# Minibinder design against a DUF1934 protein from Anaerovibrio

The target is a DUF1934 domain-containing protein from Anaerovibrio, or possibly one domain of it.

Target sequence: MGLEGNMIKIMVSTTGHQRGSDGIVEKVDHQTEGQYYCRNGKHYIKYCDDSLTKDDSVRTTLKTDGGDFFVFRRGAVDTDMRFSLGKTTSTLYRTPYSIMEIKISTKRLAIDIGEATGQVDLCYDMAVNDTLVGEYELQIKIIPSACKQAASPGAPR

The site consists of β-strands and their connecting loops, mixing hydrophobic, aromatic and charged side chains. The binder is a helical, 75-residue minibinder.

Starting binder: MTEAERYDEAFAPIVHVIFPFISASVVRELARRVREKLEAEGLLPKIPRMSVRAFLEAFIRLAREALREYRRENN

Predicted starting complex, target first:
């Protein structure tokens, strides 16, 4: 279908907090470049965390049509996470040591994404094989990167 | 690649699942620290005989301890 939009360069920023089962709160602050496109009414946000292991990275795709929110990870980590407001969803994650069942209980989900700009507000609990990992409260923001087509061959950055 | 490096590479993805929104360099550092903590508790050679639940409980606890220590040192 020739209706796909072009990929738009974006900055992806995730901020927030995670509270462990021990009650201790850790801040979340992650920022990276990524790409945005829209296909069949769905928003896709793709980015890569390079060199998570010596020889591999993690490629992340965030997907939503305004309802459920999906996080797909591939590479050094392979997971599919679905966030659905008011529901507990699960996925399997395979490691060299075991198969882990990741359960996500989504407590808040607000999605406001337009053309390459927007925000996802997300609060959830995560458990792995029924062991509580923690509570996550996150704000994921995307903003189009400054992009001038006048960046000619040989231009810095 | 050393035995320690093999553990660290196997552990980094698990740390990433637990802390999915921190930088890769911090994840790698935490993986190393979790390995060292498992060694200090005498658990590292026991991993093949640990139940999945026991392994995950220890790993999550130690990863959180490692993150707290890392942030205190690098604040």
């Amino acid at each position: 279908m020739g209706l796909e939009g072009n990929m738009i360069k974006i900055m992806v920023s995730t901020t927030g907090h995670q509270r462990g089962s021990d009650g201790i709160v850790e801040k979340v602050d992650h920022q990276t470049e990524g790409q945005y496109y829209c296909r069949n009414g769905k928003h896709y946000i793709k980015y890569c965390d390079d060199s998570l292991t010596k020889d591999d990275s993690v490629r992340t795709t965030l997907k939503t049509d305004g309802g459920d929110f999906f996080v797909f990870r591939r590479g050094a980590v392979d997971t599919d996470m679905r966030f659905s407001l008011g529901k507990t969803t699960s996925t399997l994650y395979r490691t060299p040591y075991s198969i882990m069942e990741i359960k996500i209980s989504t407590k808040r989900l607000a999605i406001d994404i337009g053309e390459a700009t927007g925000q996802v507000d997300l609060c959830y609990d995560m458990a792995v094989n029924d062991t509580l990992v923690g509570e996550y409260e996150l704000q994921i923001k995307i903003i189009p990167s400054a992009c001038k087509q006048a960046a000619s061959p040989g231009a810095p950055r | 690649m050393t035995e320690a490096e093999r553990y660290d590479e196997a552990f980094a993805p698990i740390v990433h699942v637990i802390f999915p929104f921190i930088s890769a360099s911090v994840v790698r550092e935490l993986a190393r620290r979790v390995r060292e903590k498992l060694e200090a508790e005498g658990l590292l050679p026991k991993i093949p005989r640990m139940s999945v639940r026991a392994f995950l409980e220890a790993f999550i606890r130690l990863a959180r301890e490692a993150l707290r220590e890392y942030r205190r040192e690098n604040n």

All structures and effects reported here come from computational prediction, not measurement. Each design modifies the baseline, the best binder up to that point.

## 1. E57K

E57K leaves predicted affinity for the target as is. Glutamate and lysine at this helix 4 position both only graze target Thr131, which may explain why reversing the charge matters so little.

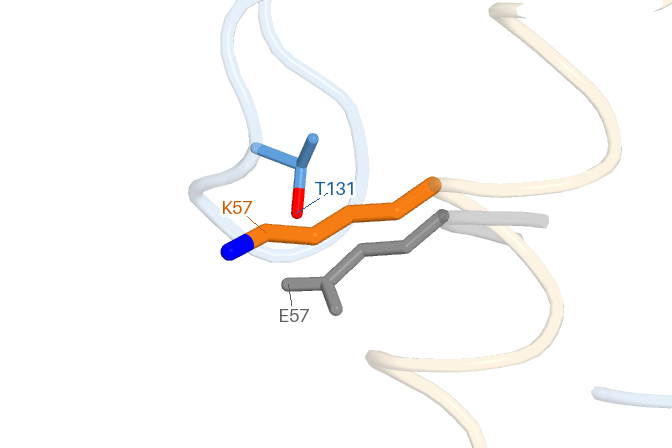
E57K near target Thr131, with the old side chain gray, the new one orange and target residues blue. Throughout, dashed lines are the polar contacts of just the one model drawn; the text counts only contacts that most of the models share.

## 2. R68F

The R68F variant is expected to bind on par with the baseline. Binder Arg68, in helix 4, forms a salt bridge with target Asp22 and lies against Ile24 and Glu26. Phenylalanine keeps only the Ile24 contact, so that bridge appears dispensable here.

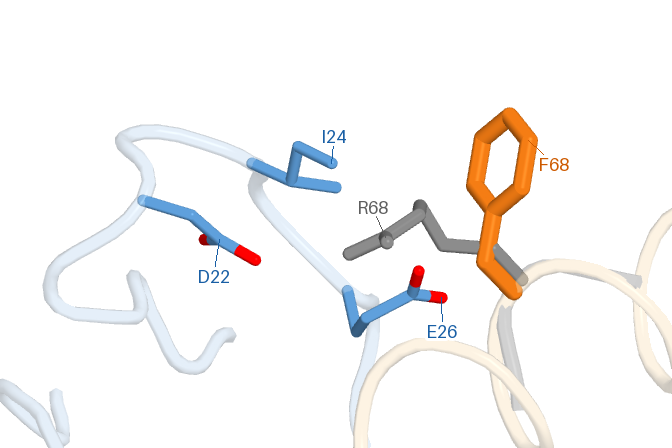
R68F with target Asp22, Ile24 and Glu26.

## 3. E9M

With E9M, modelled binding holds steady. Binder Glu9, in helix 1, rests on target Thr53 and hydrogen-bonds to the Lys54 backbone. Methionine merely brushes Thr53, suggesting that these contacts contribute little.

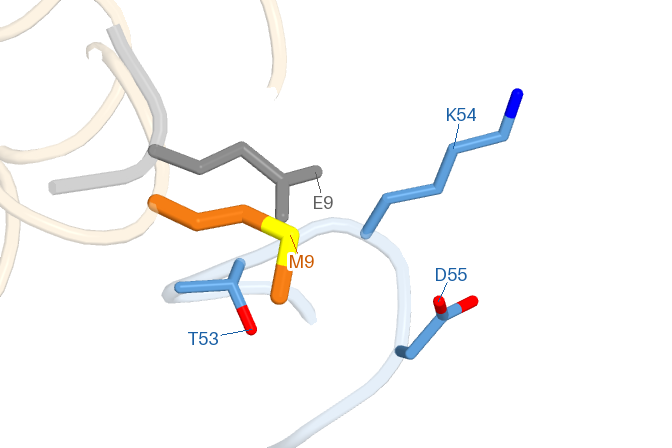
E9M beside target Thr53, Lys54 and Asp55.

## 4. E9F + F21L + V52I

The E9F + F21L + V52I form is predicted to grip the target less tightly. Binder Phe9 finds no stable partner. In the loop after helix 1, Leu21 retains the contacts of Phe21 with target Thr14 and Leu138, while position 52 in helix 4 shifts from target Ser98 to Asn129. Binder Ala24 and Val27, in helix 2, lose target Leu52. No single substitution can be blamed.

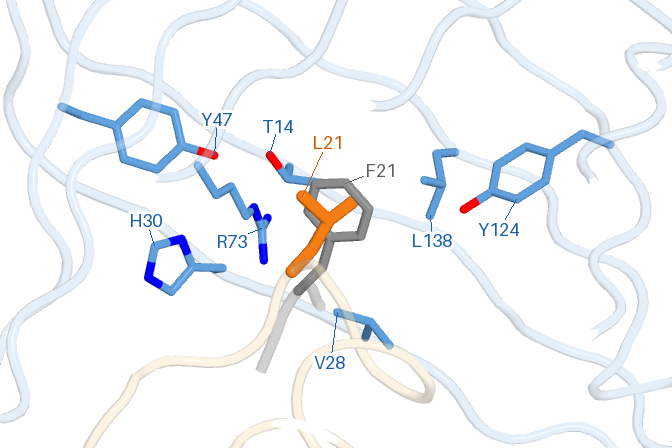
F21L among target Thr14, Val28, Tyr47 and Leu138.

## 5. F11V + F21R + R64E

Introduced together, F11V + F21R + R64E severely impair predicted binding. Shrinking binder Phe11 removes its contact with target Tyr97. Arg21 hydrogen-bonds to target Thr14 but brings a charge beside hydrophobic Val28 and Leu138. In helix 4, Glu64 loses arginine's salt bridge to target Asp22 and hydrogen bond to the Ile24 backbone. Each change could contribute.

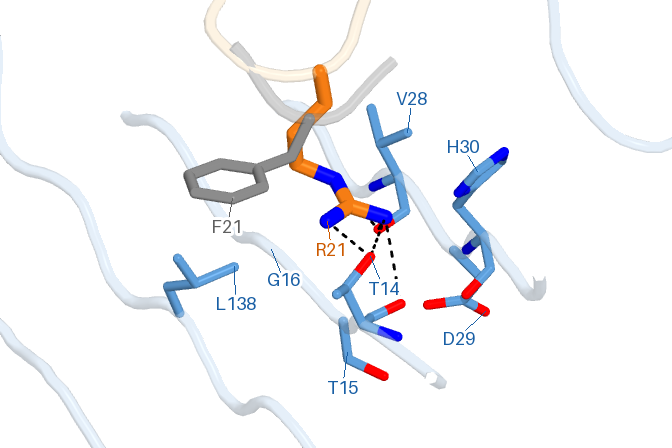
F21R with target Thr14, Val28 and Leu138.

## 6. P13E + F21M + V52M

As for P13E + F21M + V52M, the binder ends up binding worse in the model. Binder Glu13 keeps proline's contact with target Tyr93 and adds Val77. Met21 trades target Thr14 for Val28, keeping Leu138, and Met52 moves from target Ser98 to Asn129. Helix 2 again loses packing against target Leu52. Designs 4, 5 and 6 all replace Phe21 and fare worse, though each has other substitutions.

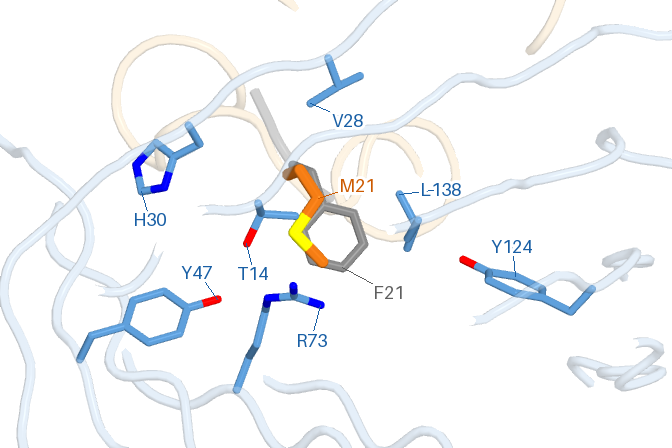
F21M among target Thr14, Val28, Tyr47 and Leu138.

## 7. V17A + V27L + E57R

V17A + V27L + E57R weakens predicted affinity. Binder Val17, in helix 1, sits against target Tyr93 and Ile102, whereas alanine makes only glancing contacts. Leu27 moves from target Leu52 to Val77, and Arg57 has no lasting partner. Binder Ala24 and Arg28 also leave target Leu52, a plausible cost that Arg28's new salt bridge to target Asp56 does not seem to repay.

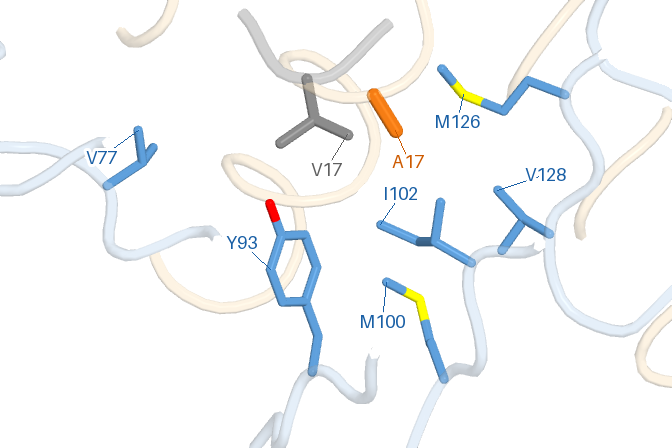
V17A with target Tyr93, Met100, Ile102 and Met126.

## 8. Y7I + V17K

The Y7I + V17K variant is predicted to bind more weakly than the baseline. Binder position 7 only skims target Tyr97 with either side chain. Lys17 still touches target Tyr93 and Ile102, so lost contacts do not explain the result. Placing a charge in these nonpolar surroundings may be the cost.

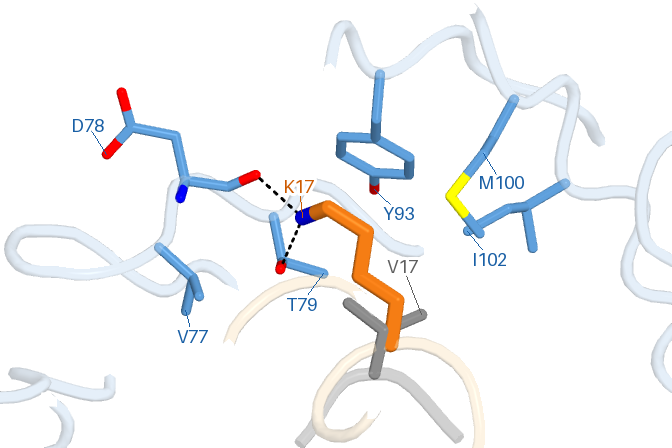
V17K near target Val77, Tyr93 and Ile102.

## 9. V17A + V52E

With V17A + V52E, modelled binding rises. Binder Ala17 keeps target Tyr93 but gives up Ile102. Glu52 replaces valine's contact with target Ser98 by a hydrogen bond to Asn129, a natural partner for a carboxylate. Binder His16 gains a hydrogen bond to target Tyr93, Pro13 meets target Thr95 and Ile22 meets target Val28, while Phe11 leaves target Tyr97.

V17A also appears in design 7, where predicted binding falls, so its value is unclear. Both substitutions enter the baseline.

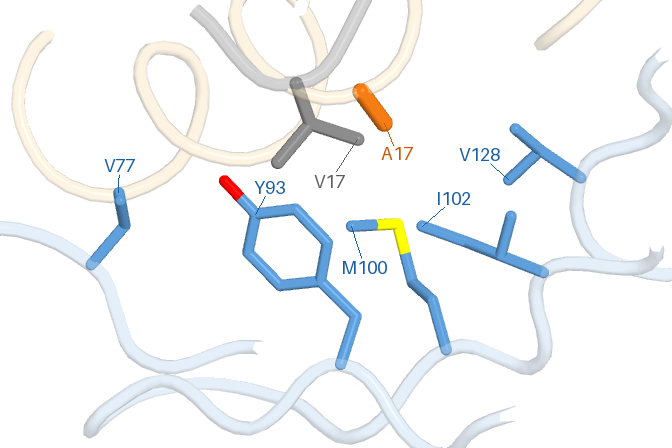
V17A with target Tyr93, Met100 and Ile102.

## 10. I22T

The I22T form is predicted to grip the target just as tightly. This binder loop position gives up its packing against target Val28 and only brushes His30, so isoleucine's hydrophobic contact seems unnecessary. The baseline keeps Ile22.

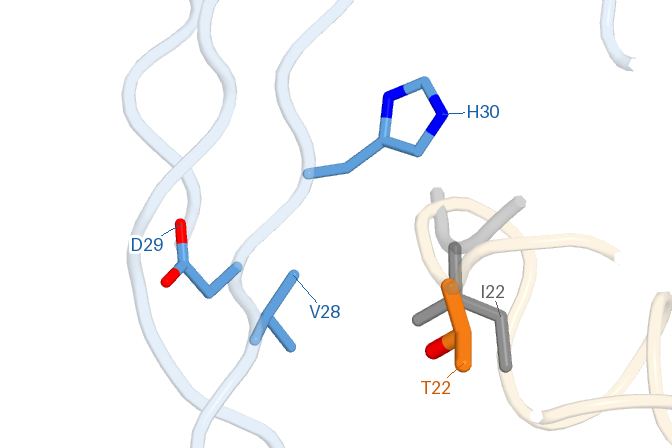
I22T beside target Val28, Asp29 and His30.

## 11. L56Q + E57D

When introduced into this binder, L56Q + E57D greatly impairs predicted binding. Binder Leu56, in helix 4, rests on target Thr131. Glutamine instead hydrogen-bonds to target Ser98, Asn129 and the Ile99 backbone, while Asp57 stays peripheral. The pose shifts, and the gains of binder Pro13, His16 and Ile22 from design 9 disappear. Leucine may help seat the helix, although aspartate's poor helix propensity could also matter.

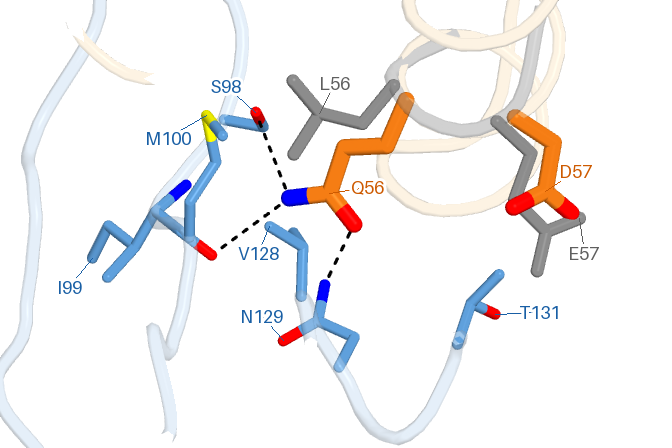
L56Q + E57D with target Ser98, Asn129 and Thr131, the old binder overlaid on the new pose.

## 12. E52S

As for E52S, the binder ends up binding far worse in the model. Serine loses the hydrogen bond to target Asn129 and settles against Ser98. Binder His16 loses its bond to target Tyr93, and Phe11 returns to target Tyr97. This lone substitution shows that Glu52 matters in this baseline, probably because it is long and polar enough to bond with Asn129 and hold the pose.

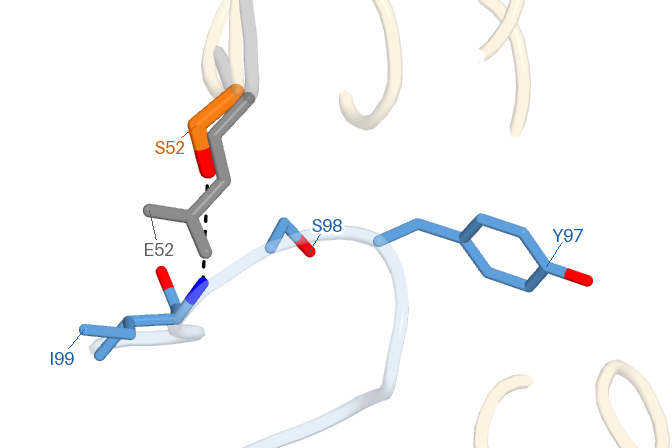
E52S near target Tyr97, Ser98 and Ile99, the old binder overlaid on the new pose.

## 13. R71N

R71N improves predicted affinity. Binder Arg71, late in helix 4, forms a salt bridge with target Asp29 in the baseline. Asparagine hydrogen-bonds to the target Lys27 backbone instead, and binder Leu56 gains contact with target Val128. A short amide may suit this strand better than a long, flexible charged chain. Asn71 is carried forward.

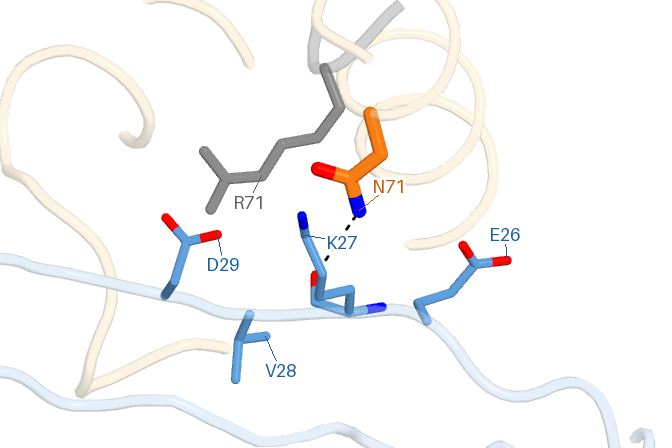
R71N with target Glu26, Lys27, Val28 and Asp29.

## 14. L67V + R68T

The L67V + R68T variant is expected to bind much more weakly than the baseline. Binder Leu67 lies against target Glu26, which valine scarcely reaches. Thr68 hydrogen-bonds to Glu26 but lacks arginine's salt bridge to it and its packing on target Ile24. Binder His16 and Ala17 also lose their hydrogen bonds to target Tyr93.

Phenylalanine is tolerated at 68 in design 2, so charge alone is an unlikely explanation. Short, β-branched residues may cover the strand poorly and destabilize helix 4.

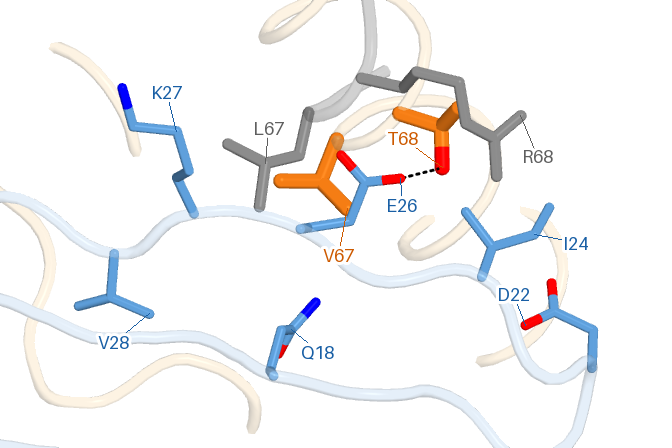
L67V + R68T with target Gln18, Ile24 and Glu26.

## 15. A10S + I18M + S23P

With A10S + I18M + S23P, modelled binding drops. Binder Ser10 adds a hydrogen bond to target Tyr97. Met18 keeps the backbone bond to target Tyr136 and adds contact with Val133, and Pro23 meets target His30. These local gains come with the loss of hydrogen bonds to target Tyr93 and Asn129, which may count for more. The responsible substitution is unknown.

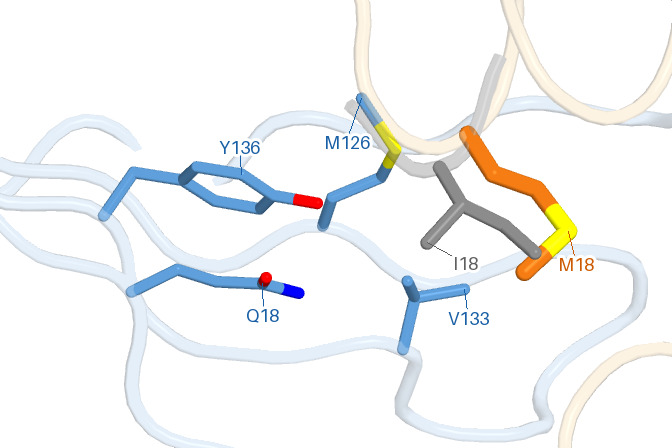
I18M with target Gln18, Met126, Val133 and Tyr136.

## 16. I22T

On the baseline containing Asn71, the I22T form is predicted to grip just as tightly. Threonine again loosens the contact with target Val28, only skirting it, Asp29 and His30. The substitution is not retained here.

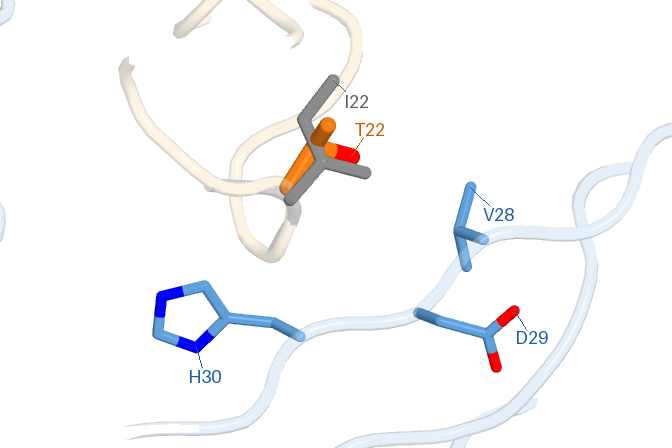
I22T near target Val28, Asp29 and His30.

## 17. R64K

When introduced into this binder, R64K impairs predicted binding. Binder Arg64 hydrogen-bonds to target Gln18 and the Ile24 backbone, lies against Gly20 and forms a salt bridge with Asp22. Lysine abandons these for target Val133, and the hydrogen bonds to target Tyr93 vanish too. Positive charge is evidently not enough: arginine's guanidinium group can probably engage several partners at once in a way lysine cannot.

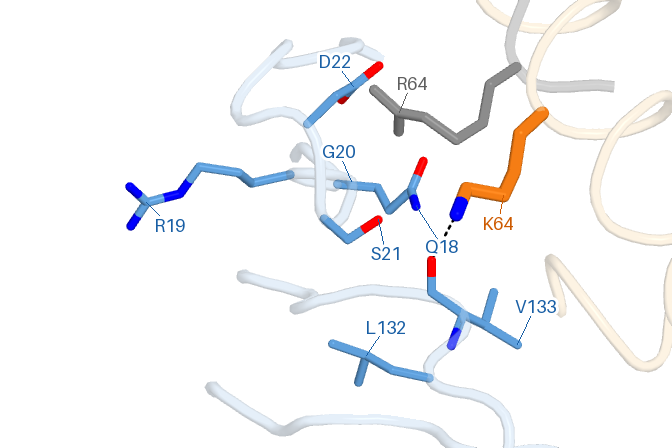
R64K with target Gln18, Gly20, Asp22 and Val133.

## 18. P13F + P20G + I22T

As for P13F + P20G + I22T, the binder ends up binding better in the model. Binder Pro13 touches target Thr53 and Thr95. Phenylalanine keeps these and extends to Leu52, Ala76, Val77, Pro96 and Tyr97, a largely nonpolar pocket suited to an aromatic ring. Binder Gly20 preserves the backbone hydrogen bond to target Arg73, while Thr22 touches target Val28 and bonds to the Asp29 backbone.

Phe13 is the likeliest contributor, since I22T alone is neutral, but its effect is not separated from that of Gly20. All three join the baseline.

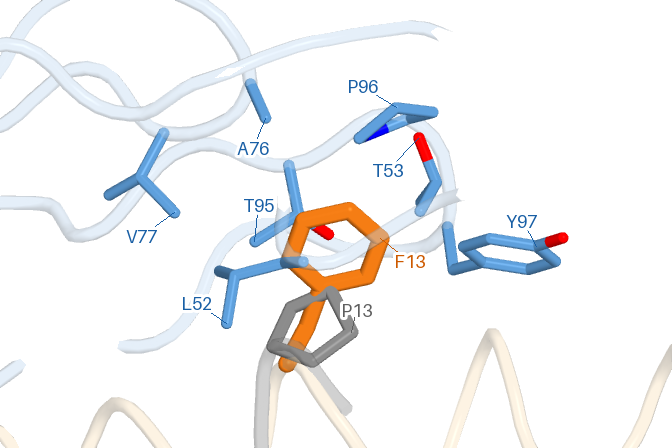
P13F among target Leu52, Thr53, Ala76, Val77, Thr95, Pro96 and Tyr97.

## 19. I14V + A17I

I14V + A17I leaves predicted affinity essentially unchanged. Binder position 14 only grazes target Met100 either way. Ile17 adds packing against target Met100, Ile102 and Met126 but loses the backbone hydrogen bond to Tyr93, and binder Ile18 and Phe19 lose target Met126 and Gln18, respectively. Gains and losses may cancel, and the baseline stands.

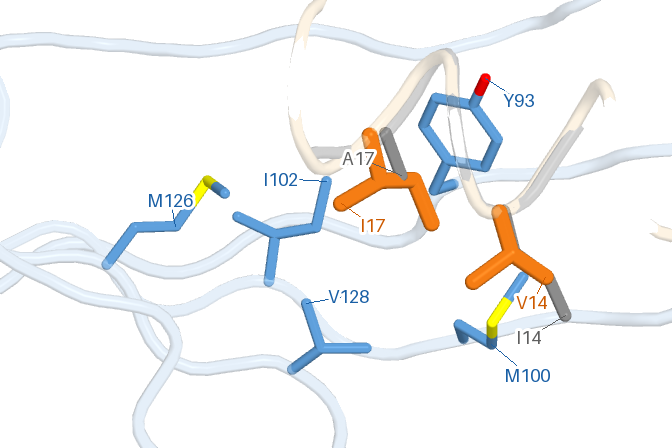
I14V + A17I with target Tyr93, Met100, Ile102 and Met126.

## The best design

Design 18 is the best overall, with a confidently modelled interface and far better predicted binding than the start. It carries P13F + V17A + P20G + I22T + V52E + R71N.

Final binder: MTEAERYDEAFAFIVHAIFGFTSASVVRELARRVREKLEAEGLLPKIPRMSERAFLEAFIRLAREALREYNRENN

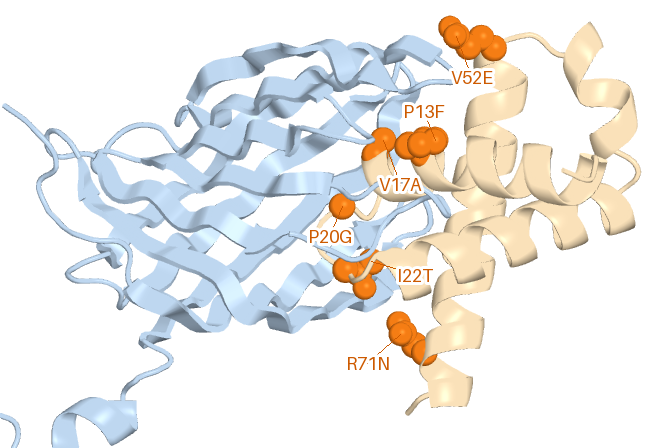
The final complex, with the target pale blue, the binder pale orange and side chains that differ from the start as orange spheres.

## What the target wants

The clearest preferences in the predictions, each backed by a single substitution, lie on binder helix 4. They favor glutamate at 52 to reach target Asn129, arginine at 64 to engage target Gln18, Asp22 and Ile24, and asparagine at 71 to bond with the target Lys27 backbone.

With less certainty, they favor an aromatic ring at binder position 13, in the pocket around target Val77 and Pro96, and another at 21, against target Thr14 and Leu138. Position 17 accepts alanine, valine or isoleucine beside target Tyr93, and the better designs keep leucine at 56 and 67. Position 22 takes isoleucine or threonine, and positions 9 and 57 tolerate the single changes tried.

The predictions argue against serine at 52 and lysine at 64 and, more tentatively, against a charge at 17 or 21 and short, branched residues at both 67 and 68. Designs with weaker predicted binding repeatedly lose helix 2 packing on target Leu52 or the hydrogen bond from binder His16 to target Tyr93, so a new local contact is favored only if the wider interface survives.